A lysine on a strand of the mRNA interferase MazF from Desulfomicrobium lay at the centre of this site, surrounded by the loops of an antibody Fv. All structures here were computer models of target and binder together, and every outcome was a prediction drawn from them, not a measurement.

Target: MIKRGDIFVMPFPFTDLKNAKVRPVLVLSSLPGNDCIVCMLTTQPSRSQYAVPLSPNDTKNAAVRPGLIRVDRIVTCEDRIFLKKIDELKPDKLQETLDATKTVFD

Starting Fv: VH: QVQLVQSGAEVKKPGASVKVSCKASGYTFTDHDIHWVRQAPGQGLEWMGWIDPLIGRTNYTQMFQGRVTMTRDTSISTAYMEVSRLRSDDTAVYYCARGKFVIWDKEYFDVWGKGTTVTVSS VL: QSALTQPPSASGSPGQSVTISCTGTSSDVRNYNYVSWYQQHPGKAPKLMIYEATKRASGVPDRFSGSKSGNTASLTVSGLQAEDEADYYCSSNPSITTTVFGGGTKLTVL

Structure prediction before any mutation:
Amino acid sequence: MIKRGDIFVMPFPFTDLKNAKVRPVLVLSSLPGNDCIVCMLTTQPSRSQYAVPLSPNDTKNAAVRPGLIRVDRIVTCEDRIFLKKIDELKPDKLQETLDATKTVFD
Amino acid sequence: QVQLVQSGAEVKKPGASVKVSCKASGYTFTDHDIHWVRQAPGQGLEWMGWIDPLIGRTNYTQMFQGRVTMTRDTSISTAYMEVSRLRSDDTAVYYCARGKFVIWDKEYFDVWGKGTTVTVSS
Amino acid sequence: QSALTQPPSASGSPGQSVTISCTGTSSDVRNYNYVSWYQQHPGKAPKLMIYEATKRASGVPDRFSGSKSGNTASLTVSGLQAEDEADYYCSSNPSITTTVFGGGTKLTVL
């Protein structure tokens, strides 16, 4: 069962739908009908107040690059678009991330 | 203590199917994908594909498209690989291996099953 | 076709060093920072020796070392012992969904 905190890789078509890149995403919520709400993981620097620091020590398998969780880059997708699960957040980082996500809507 | 225990040797005739099992223990089965690798007598390792045990997604090398099916049963932590329409050149040892990510798009195989010998003879 | 080329054989005398090469074809040479190496004795399953090009797996003696330069990864076995006689395979991931093995190198200890 896909759950909050799971990290998957999926195609992520933004500006060029023909050449969607495979990107790591964090599951924020599982929804009815096999939908998920996800946000982007990135290695690109950002000054966004909605960028949560991420290190390999924050995940169960240490399979992420050091970077950022962009809680402001939210997408709803069907779970069938996921290619594979690569990791999951440890509980403390997950709670920090969920708290930051709430602030996007303040 | 991480182990992958494979089913026993099989002898099949051309045109039949074979289904090999791979039971995982010592870790959370749904956290790591399972790869299948075969080795014909006197030959090198040939990667066949993988299954993600959590979501059931698979990917197969082009050579095996349409002839291989990888499945799993999460309730018993077991992966399966089935080859249909067997030919004599499918005679090989079939290994399962646990994938472990070093980074999100790069992985290695840290634990291997002992292999299952499949012999296809007419 | 395999994207990784290994010599089919290599040999050395006890106590010597042997280096086995693994050469890929990708122009993005960062991919070869993640080559892994497997040892296989006759009749046995492969065993992980090196991952991430240079890191030894748990329990692997330090006489096994890995390196890479450009599109070539190398496995060096120093202080050769009779038990090192085996087949050695390199592996890489051209994409998140794809793994390839090199053709293998039979290491003979003379």
């Amino acid at each position: 069962m896909i759950k909050r905190g799971d990290i998957f890789v999926m195609p992520f078509p933004f500006t060029d739908l023909k050449n969607a890149k495979v990107r790591p995403v964090l599951v924020l919520s599982s929804l009815p009908g096999n939908d998920c709400i996800v946000c982007m993981l990135t290695t690109q620097p950002s000054r966004s107040q909605y960028a949560v620091p991420l290190s390999p020590n924050d995940t169960k398998n240490a399979a992420v690059r050091p970077g950022l969780i962009r809680v402001d880059r939210i997408v709803t997708c069907e779970d069938r678009i996921f290619l594979k699960k690569i990791d999951e957040l440890k509980p403390d980082k997950l709670q920090e991330t969920l708290d930051a996500t709430k602030t996007v809507f303040d | 203590q991480v182990q992958l225990v494979q089913s026993g040797a099989e002898v099949k005739k051309p045109g039949a199917s074979v289904k090999v099992s791979c039971k995982a223990s010592g870790y959370t089965f749904t956290d790591h994908d399972i790869h299948w690798v075969r080795q014909a007598p006197g030959q090198g390792l040939e990667w066949m594909g993988w299954i993600d045990p959590l979501i059931g997604r698979t990917n197969y090398t082009q050579m095996f498209q349409g002839r291989v099916t990888m499945t799993r049963d999460t309730s018993i932590s077991t992966a399966y690989m089935e080859v249909s329409r067997l030919r004599s050149d499918d005679t090989a040892v079939y290994y399962c291996a646990r994938g472990k990510f070093v980074i999100w798009d790069k992985e290695y195989f840290d634990v291997w099953g002992k292999g299952t010998t499949v012999t296809v003879s007419s | 076709q395999s994207a990784l080329t290994q010599p089919p054989s290599a040999s050395g005398s006890p106590g010597q060093s042997v280096t086995i090469s693994c050469t890929g074809t990708s122009s993005d040479v960062r991919n070869y920072n993640y080559v892994s190496w497997y040892q296989q004795h006759p009749g046995k399953a492969p065993k992980l020796m090196i991952y991430e090009a240079t890191k030894r797996a748990s329990g692997v003696p330090d006489r096994f070392s890995g390196s890479k330069s450009g599109n070539t990864a190398s496995l060096t076995v120093s202080g050769l012992q009779a038990e090192d006689e085996a087949d050695y395979y390199c592996s890489s991931n051209p994409s998140i969904t794809t793994t390839v093995f090199g053709g293998g190198t039979k290491l003979t200890v003379l």

That lysine, Lys84, formed salt bridges with VH Asp33 and Glu107 and lay against VH Trp50, VH Phe101 and VL Ile96. Binder residues are marked VH or VL, and all others belong to MazF. Numbering is sequential along each chain. Each variant was compared with its parent, the best design up to that point.

## Variant 1: CDR-H2

The edits were glutamate in place of VH Leu54 and tryptophan in place of VH Ile55. The leucine had touched Met1, Phe8 and Lys85, and the isoleucine Ile2, Phe8 and Phe82. The modelled interface deteriorated sharply, leaving no reliable placement for the Fv. Charge, bulk or both probably suited this largely hydrophobic patch poorly.

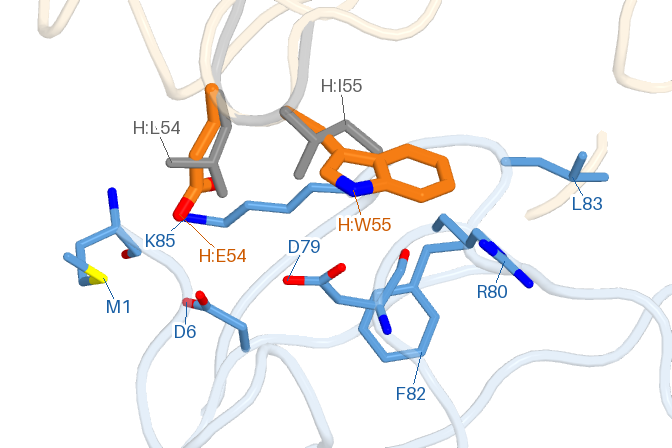
VH Glu54 and Trp55 are overlaid on the parent's pose near Met1, Phe82 and Lys85, with old side chains gray, new ones orange and target residues blue. Each close-up shows one of several predicted models, with close polar atoms joined by dashes; some don't hold up in repeat predictions, and the text doesn't count them.

## Variant 2: CDR-H3

Methionine went in place of VH Phe101, whose ring had rested against Ala63, Lys84 and Ile86. A large deterioration followed, and the pose became uncertain. A flexible chain perhaps could not replace the ring's broad, rigid surface.

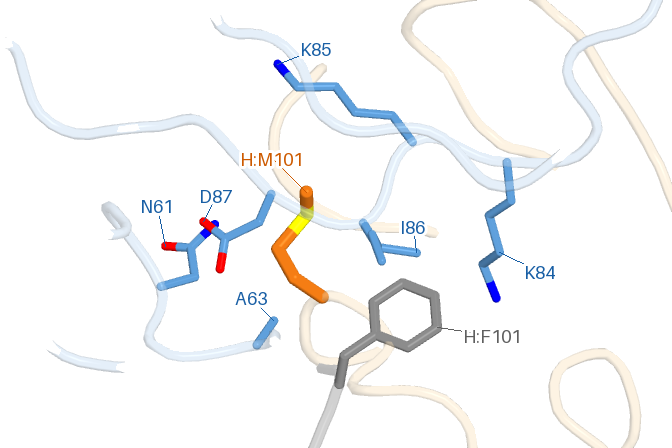
Methionine in place of VH Phe101 is shown with Ala63, Lys84 and Ile86.

## Variant 3: CDR-H1

This variant had glutamate in place of VH Asp33, a salt-bridge partner of Lys84. The modelled interface deteriorated greatly, with no dependable pose. Since the charge was unchanged, the extra methylene may have crowded the space around the lysine.

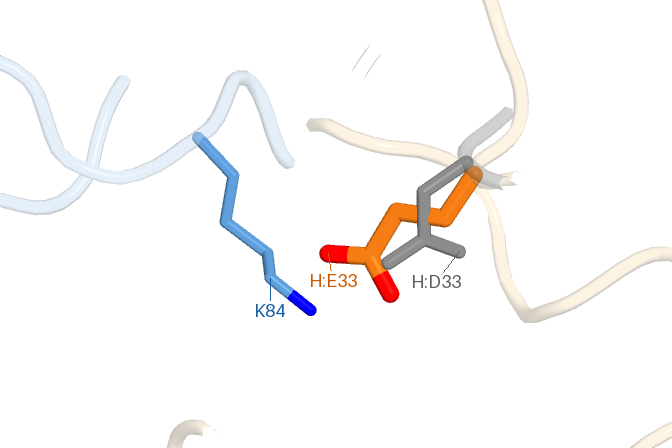
Glutamate in place of VH Asp33 is overlaid on the parent's pose beside Lys84.

## Variant 4: CDR-H3 and CDR-L3

Tryptophan in place of VH Ile103, which had touched Arg65, accompanied tyrosine in place of VL Ile96, which had touched Val9 and Lys84. Deterioration was severe, and new contacts could not be assigned. Either ring might have been too bulky.

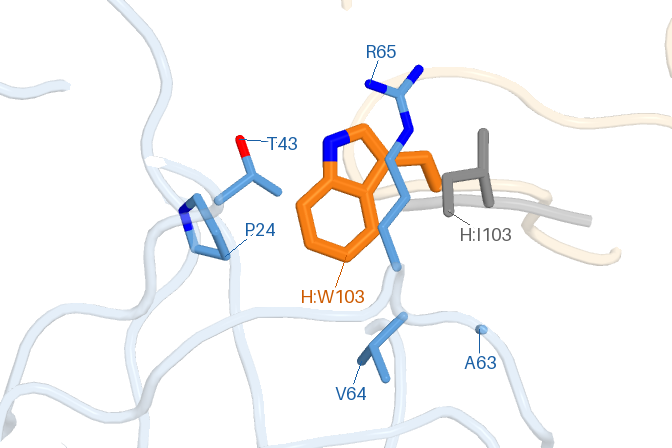
Tryptophan in place of VH Ile103 appears with Ala63, Val64 and Arg65.

## Variant 5: CDR-H3

Glutamine was put in place of VH Asp105, which had only grazed Arg65. The modelled interface deteriorated markedly and had no settled geometry. So faint a contact did not explain the result, though longer-range attraction to the arginine may have mattered.

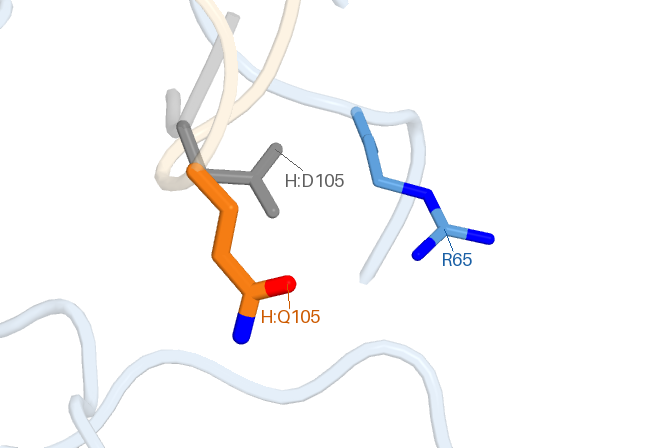
Glutamine in place of VH Asp105 is drawn beside Arg65.

## Variant 6: CDR-H3

Threonine went in place of the same VH Asp105 at the edge of Arg65. Again the deterioration was large and the pose unreliable. Two differently shaped neutral residues had fared alike, suggesting a role for the aspartate's charge or its influence on loop shape.

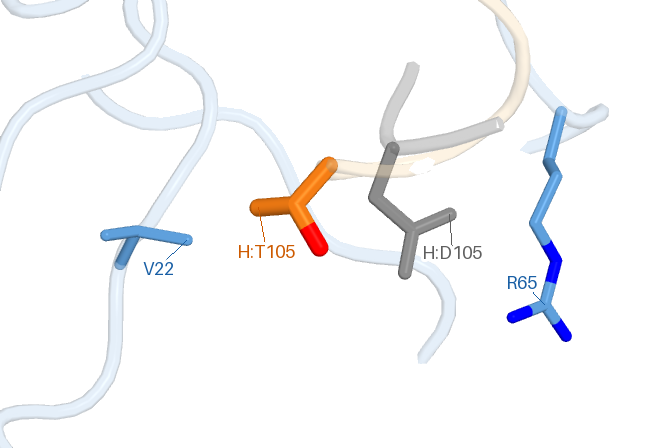
Threonine in place of VH Asp105 is shown with Val22 and Arg65.

## Variant 7: CDR-L3

The edit was methionine in place of VL Ile96, which had leaned on Val9 and Lys84. The modelled interface deteriorated, and no trustworthy pose emerged. Both residues are hydrophobic, so isoleucine's compact, branched shape probably mattered.

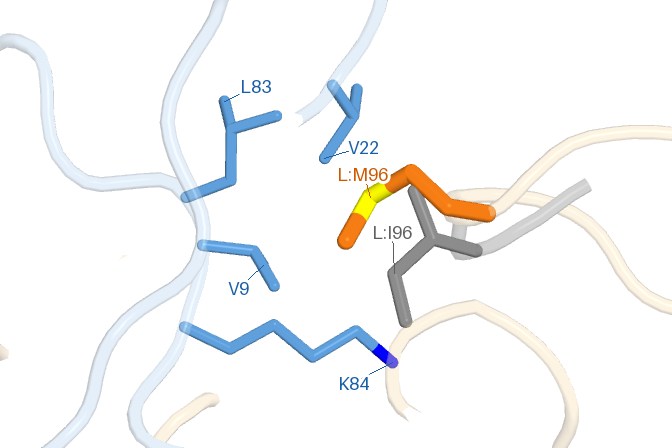
Methionine in place of VL Ile96 appears with Val9, Val22 and Lys84.

## Variant 8: CDR-H2 and CDR-L3

Phenylalanine in place of VH Trp50, which had flanked Lys84, came with serine in place of VL Thr97, which had no lasting target contact. The modelled interface deteriorated steeply, leaving the pose in doubt. Reduced cover for the lysine was a plausible cause, but neither edit was tested alone.

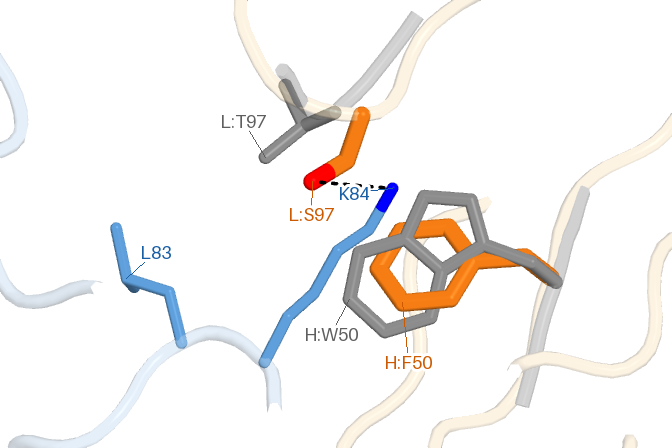
The edits to VH Phe50 and VL Ser97 are shown with Leu83 and Lys84.

## Variant 9: CDR-H3

Aspartate went in place of VH Ile103, which had lain against Arg65. The modelled interface improved greatly, and this variant became the parent. The aspartate still touched Arg65, but added a salt bridge to it and a backbone-to-backbone hydrogen bond with Ala63. Pairing the guanidinium group with a carboxylate probably helped anchor the loop, although the bridge came and went between models.

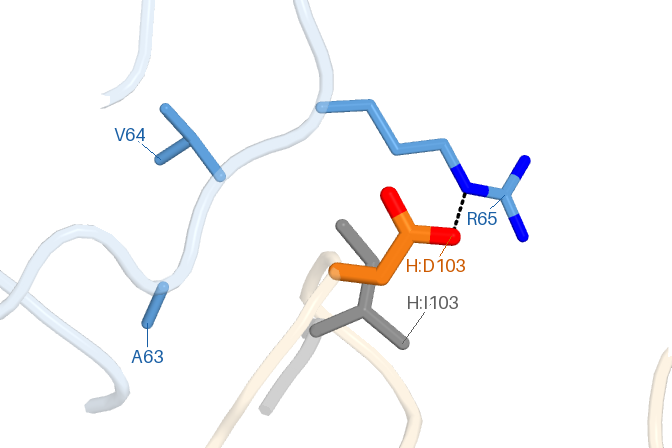
Aspartate in place of VH Ile103 is drawn with Ala63, Val64 and Arg65.

## Variant 10: CDR-H2

Methionine in place of VH Leu54 and leucine in place of VH Ile55 altered the pair covering Met1, Ile2, Phe8, Phe82 and Lys85. The modelled interface improved, and both edits were kept. Both positions retained their contacts, while the methionine added Ile2 and the leucine added Leu83 and Lys84. Elsewhere, VH Trp104 gained contact with Ile86 and VH Arg57 lost Leu83. The reshaped pair, still nonpolar, apparently fitted the patch more closely.

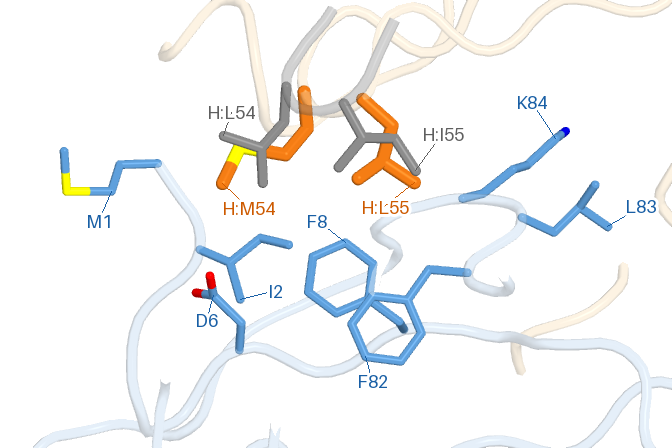
The edits to VH Met54 and Leu55 appear with Met1, Ile2, Phe8 and Phe82.

## Variant 11: CDR-H1 and CDR-H2

Lysine went in place of VH Asp31, and isoleucine in place of VH Met54. The aspartate, close to Glu88, had formed salt bridges with Lys60 and Lys85 and a hydrogen bond with Asn61; the methionine had touched Met1, Ile2, Phe8 and Lys85. The modelled interface deteriorated sharply. The new lysine merely brushed Glu88, and the isoleucine reached only Phe8. Repulsion from the target's lysines and thinner packing could both have contributed.

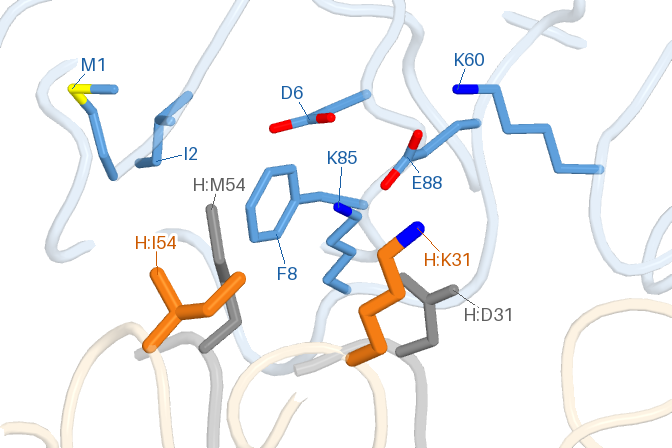
The edits to VH Lys31 and Ile54 are shown with Phe8, Lys60, Lys85 and Glu88.

## Variant 12: CDR-H3 and CDR-L3

Tryptophan in place of VH Asp103 was paired with arginine in place of VL Ile96. The aspartate had engaged Ala63 and Arg65, and the isoleucine Val9, Val22 and Lys84. A severe deterioration left no credible pose. Losing the acid beside Arg65, or bringing positive charge toward Lys84 and the valines, might have been responsible.

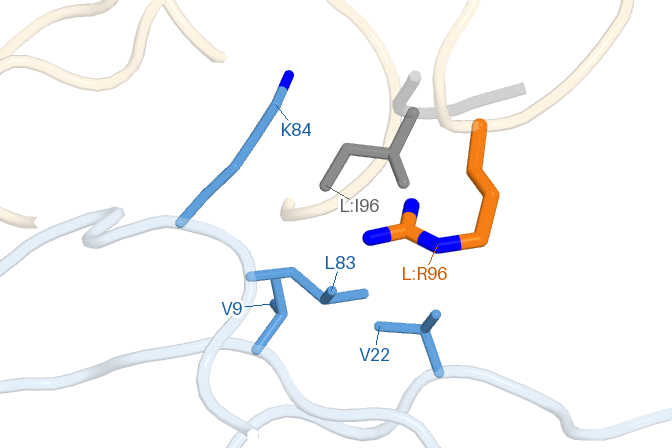
Arginine in place of VL Ile96 is drawn with Val9, Val22 and Lys84.

## Variant 13: CDR-H3

The edits were tyrosine in place of VH Asp103, the partner of Ala63 and Arg65, and tryptophan in place of VH Glu107, which had paired with Lys84. The modelled interface deteriorated greatly. Tyrosine lay against Val64 and Arg65 without the Ala63 hydrogen bond, and tryptophan scarcely reached Lys84. Hydrogen bonds from VH Asp52 and VL Ile96 also vanished. Large rings seemed poor substitutes for acids facing basic residues.

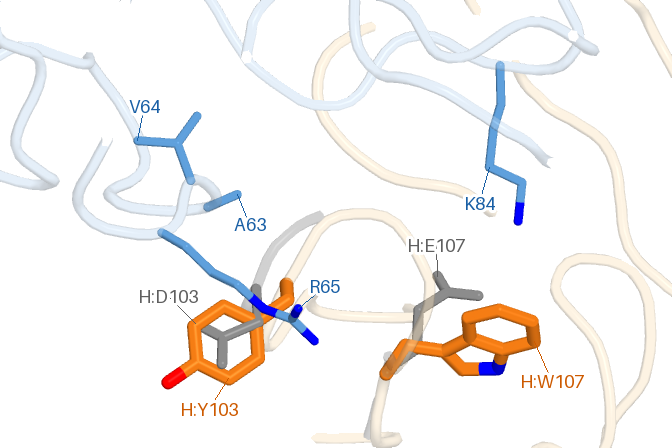
The edits to VH Tyr103 and Trp107 appear with Val64, Arg65 and Lys84.

## Variant 14: CDR-H1

Leucine went in place of VH Asp31, which had engaged Lys60, Asn61 and Lys85 near Glu88, and threonine in place of VH Asp33, which had paired with Lys84. The modelled interface improved, and both edits were carried forward. Leucine rested on Lys60, Asp87 and Glu88, with a backbone hydrogen bond to Asn61, while the short threonine stayed against Lys84. Added packing and relief of repulsion from Glu88 may have outweighed the lost salt bridges, though the edits' contributions were not separated.

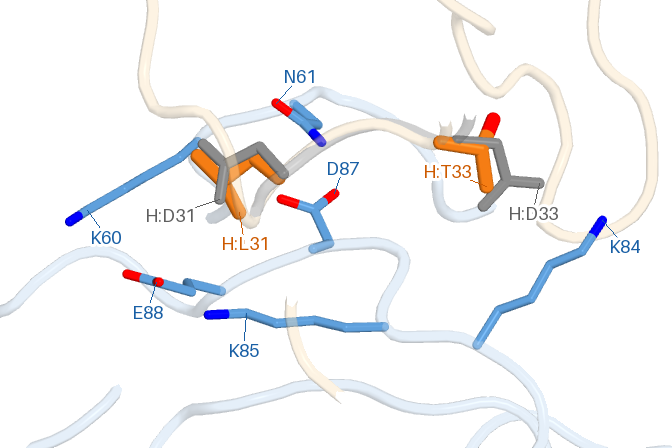
The edits to VH Leu31 and Thr33 are shown with Lys60, Asn61, Lys84 and Glu88.

## Variant 15: CDR-L3

Leucine was put in place of VL Pro94, which had made no persistent contact with MazF. The modelled interface was essentially unchanged, so the parent stayed. Leucine also found no partner, which probably explained the indifference.

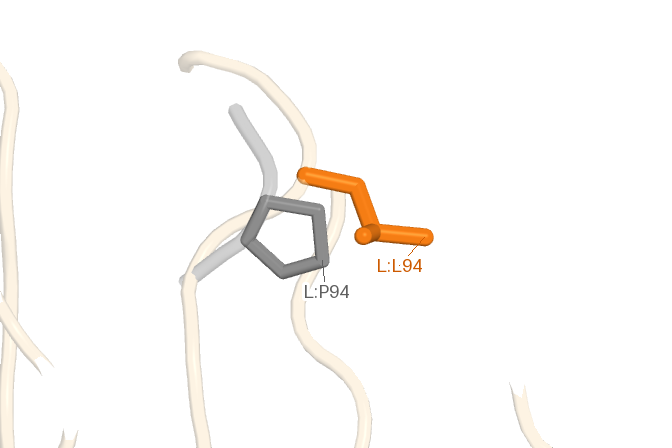
Leucine in place of VL Pro94 appears with no target residue nearby.

## Variant 16: CDR-H3 and CDR-L1

Tyrosine in place of VH Lys106 accompanied leucine in place of VL Tyr32; neither old residue had consistently touched the target. The modelled interface held level, and the parent was retained. The new tyrosine skimmed Arg65, while the leucine made no regular contact. Gains and losses elsewhere, including VH Trp104 trading Val9 and Val22 for Thr42, may have cancelled out.

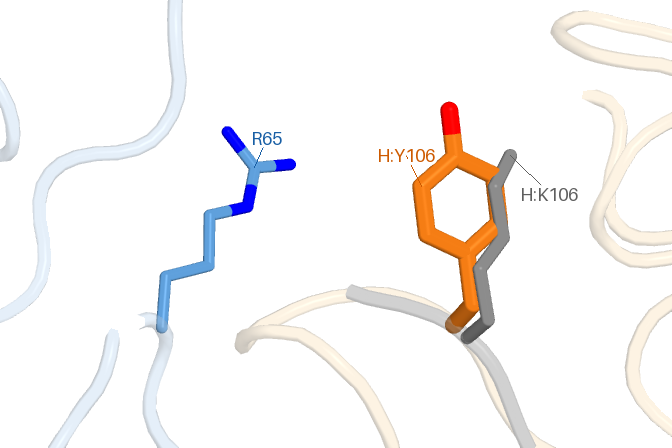
Tyrosine in place of VH Lys106 is drawn with Arg65.

## Variant 17: CDR-L1 and CDR-L3

Aspartate went in place of VL Asn33 and leucine in place of VL Pro94, both positions without stable target contacts. The modelled interface fared about as before, and neither edit was kept. Although the VH Asp103 salt bridge dropped out, the new residues probably lay too far from MazF to matter.

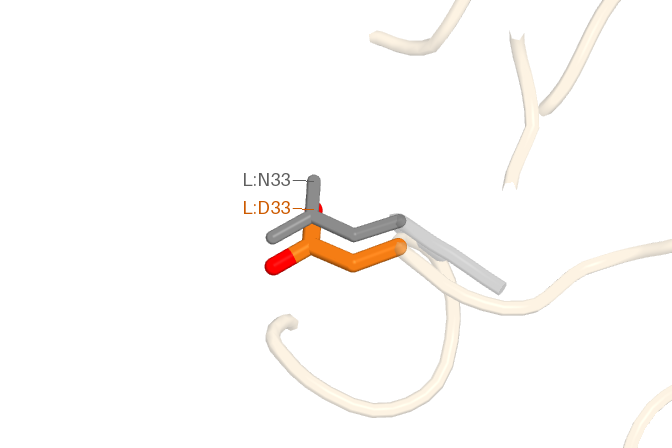
Aspartate in place of VL Asn33 is shown with no target residue in range.

## What the predictions favored

The best design was variant 14, whose modelled interface was confidently placed and greatly improved over the start. Its edits were VH Leu31, Thr33, Met54, Leu55 and Asp103.

Final Fv: VH: QVQLVQSGAEVKKPGASVKVSCKASGYTFTLHTIHWVRQAPGQGLEWMGWIDPMLGRTNYTQMFQGRVTMTRDTSISTAYMEVSRLRSDDTAVYYCARGKFVDWDKEYFDVWGKGTTVTVSS VL: QSALTQPPSASGSPGQSVTISCTGTSSDVRNYNYVSWYQQHPGKAPKLMIYEATKRASGVPDRFSGSKSGNTASLTVSGLQAEDEADYYCSSNPSITTTVFGGGTKLTVL

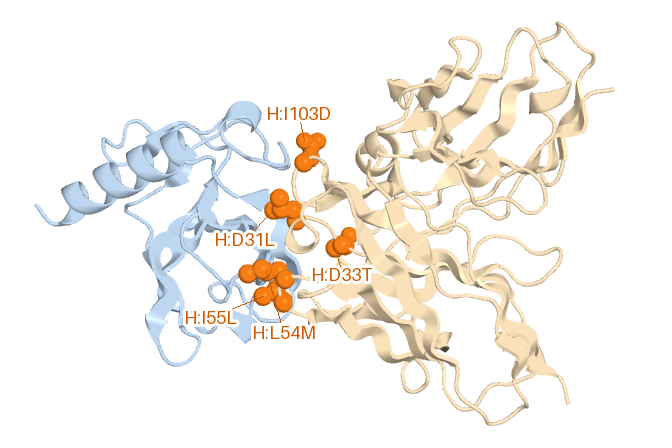
The final complex shows MazF in pale blue and the Fv in pale orange, with changed side chains as orange spheres.

The predictions favored enclosing Lys84 with aromatic rings at VH 50 and 101, an acid at VH 107 and a short, not necessarily charged, residue at VH 33. Near Arg65 they favored aspartates at VH 103 and 105. Nonpolar side chains suited the flanks: methionine and leucine at VH 54 and 55 around Phe8, leucine at VH 31 between Lys60 and Glu88, and isoleucine at VL 96 against Val9 and Val22. VH Asp52, Arg57 and Trp104 hydrogen-bonded to the target's backbone, but were never varied.

The changes to avoid, several seen only in paired edits, were lengthening VH 33, giving up the rings at VH 50 or 101, replacing the CDR-H3 acids at the interface, adding charge or large rings over the hydrophobic patches, and placing positive charge beside the target's lysines.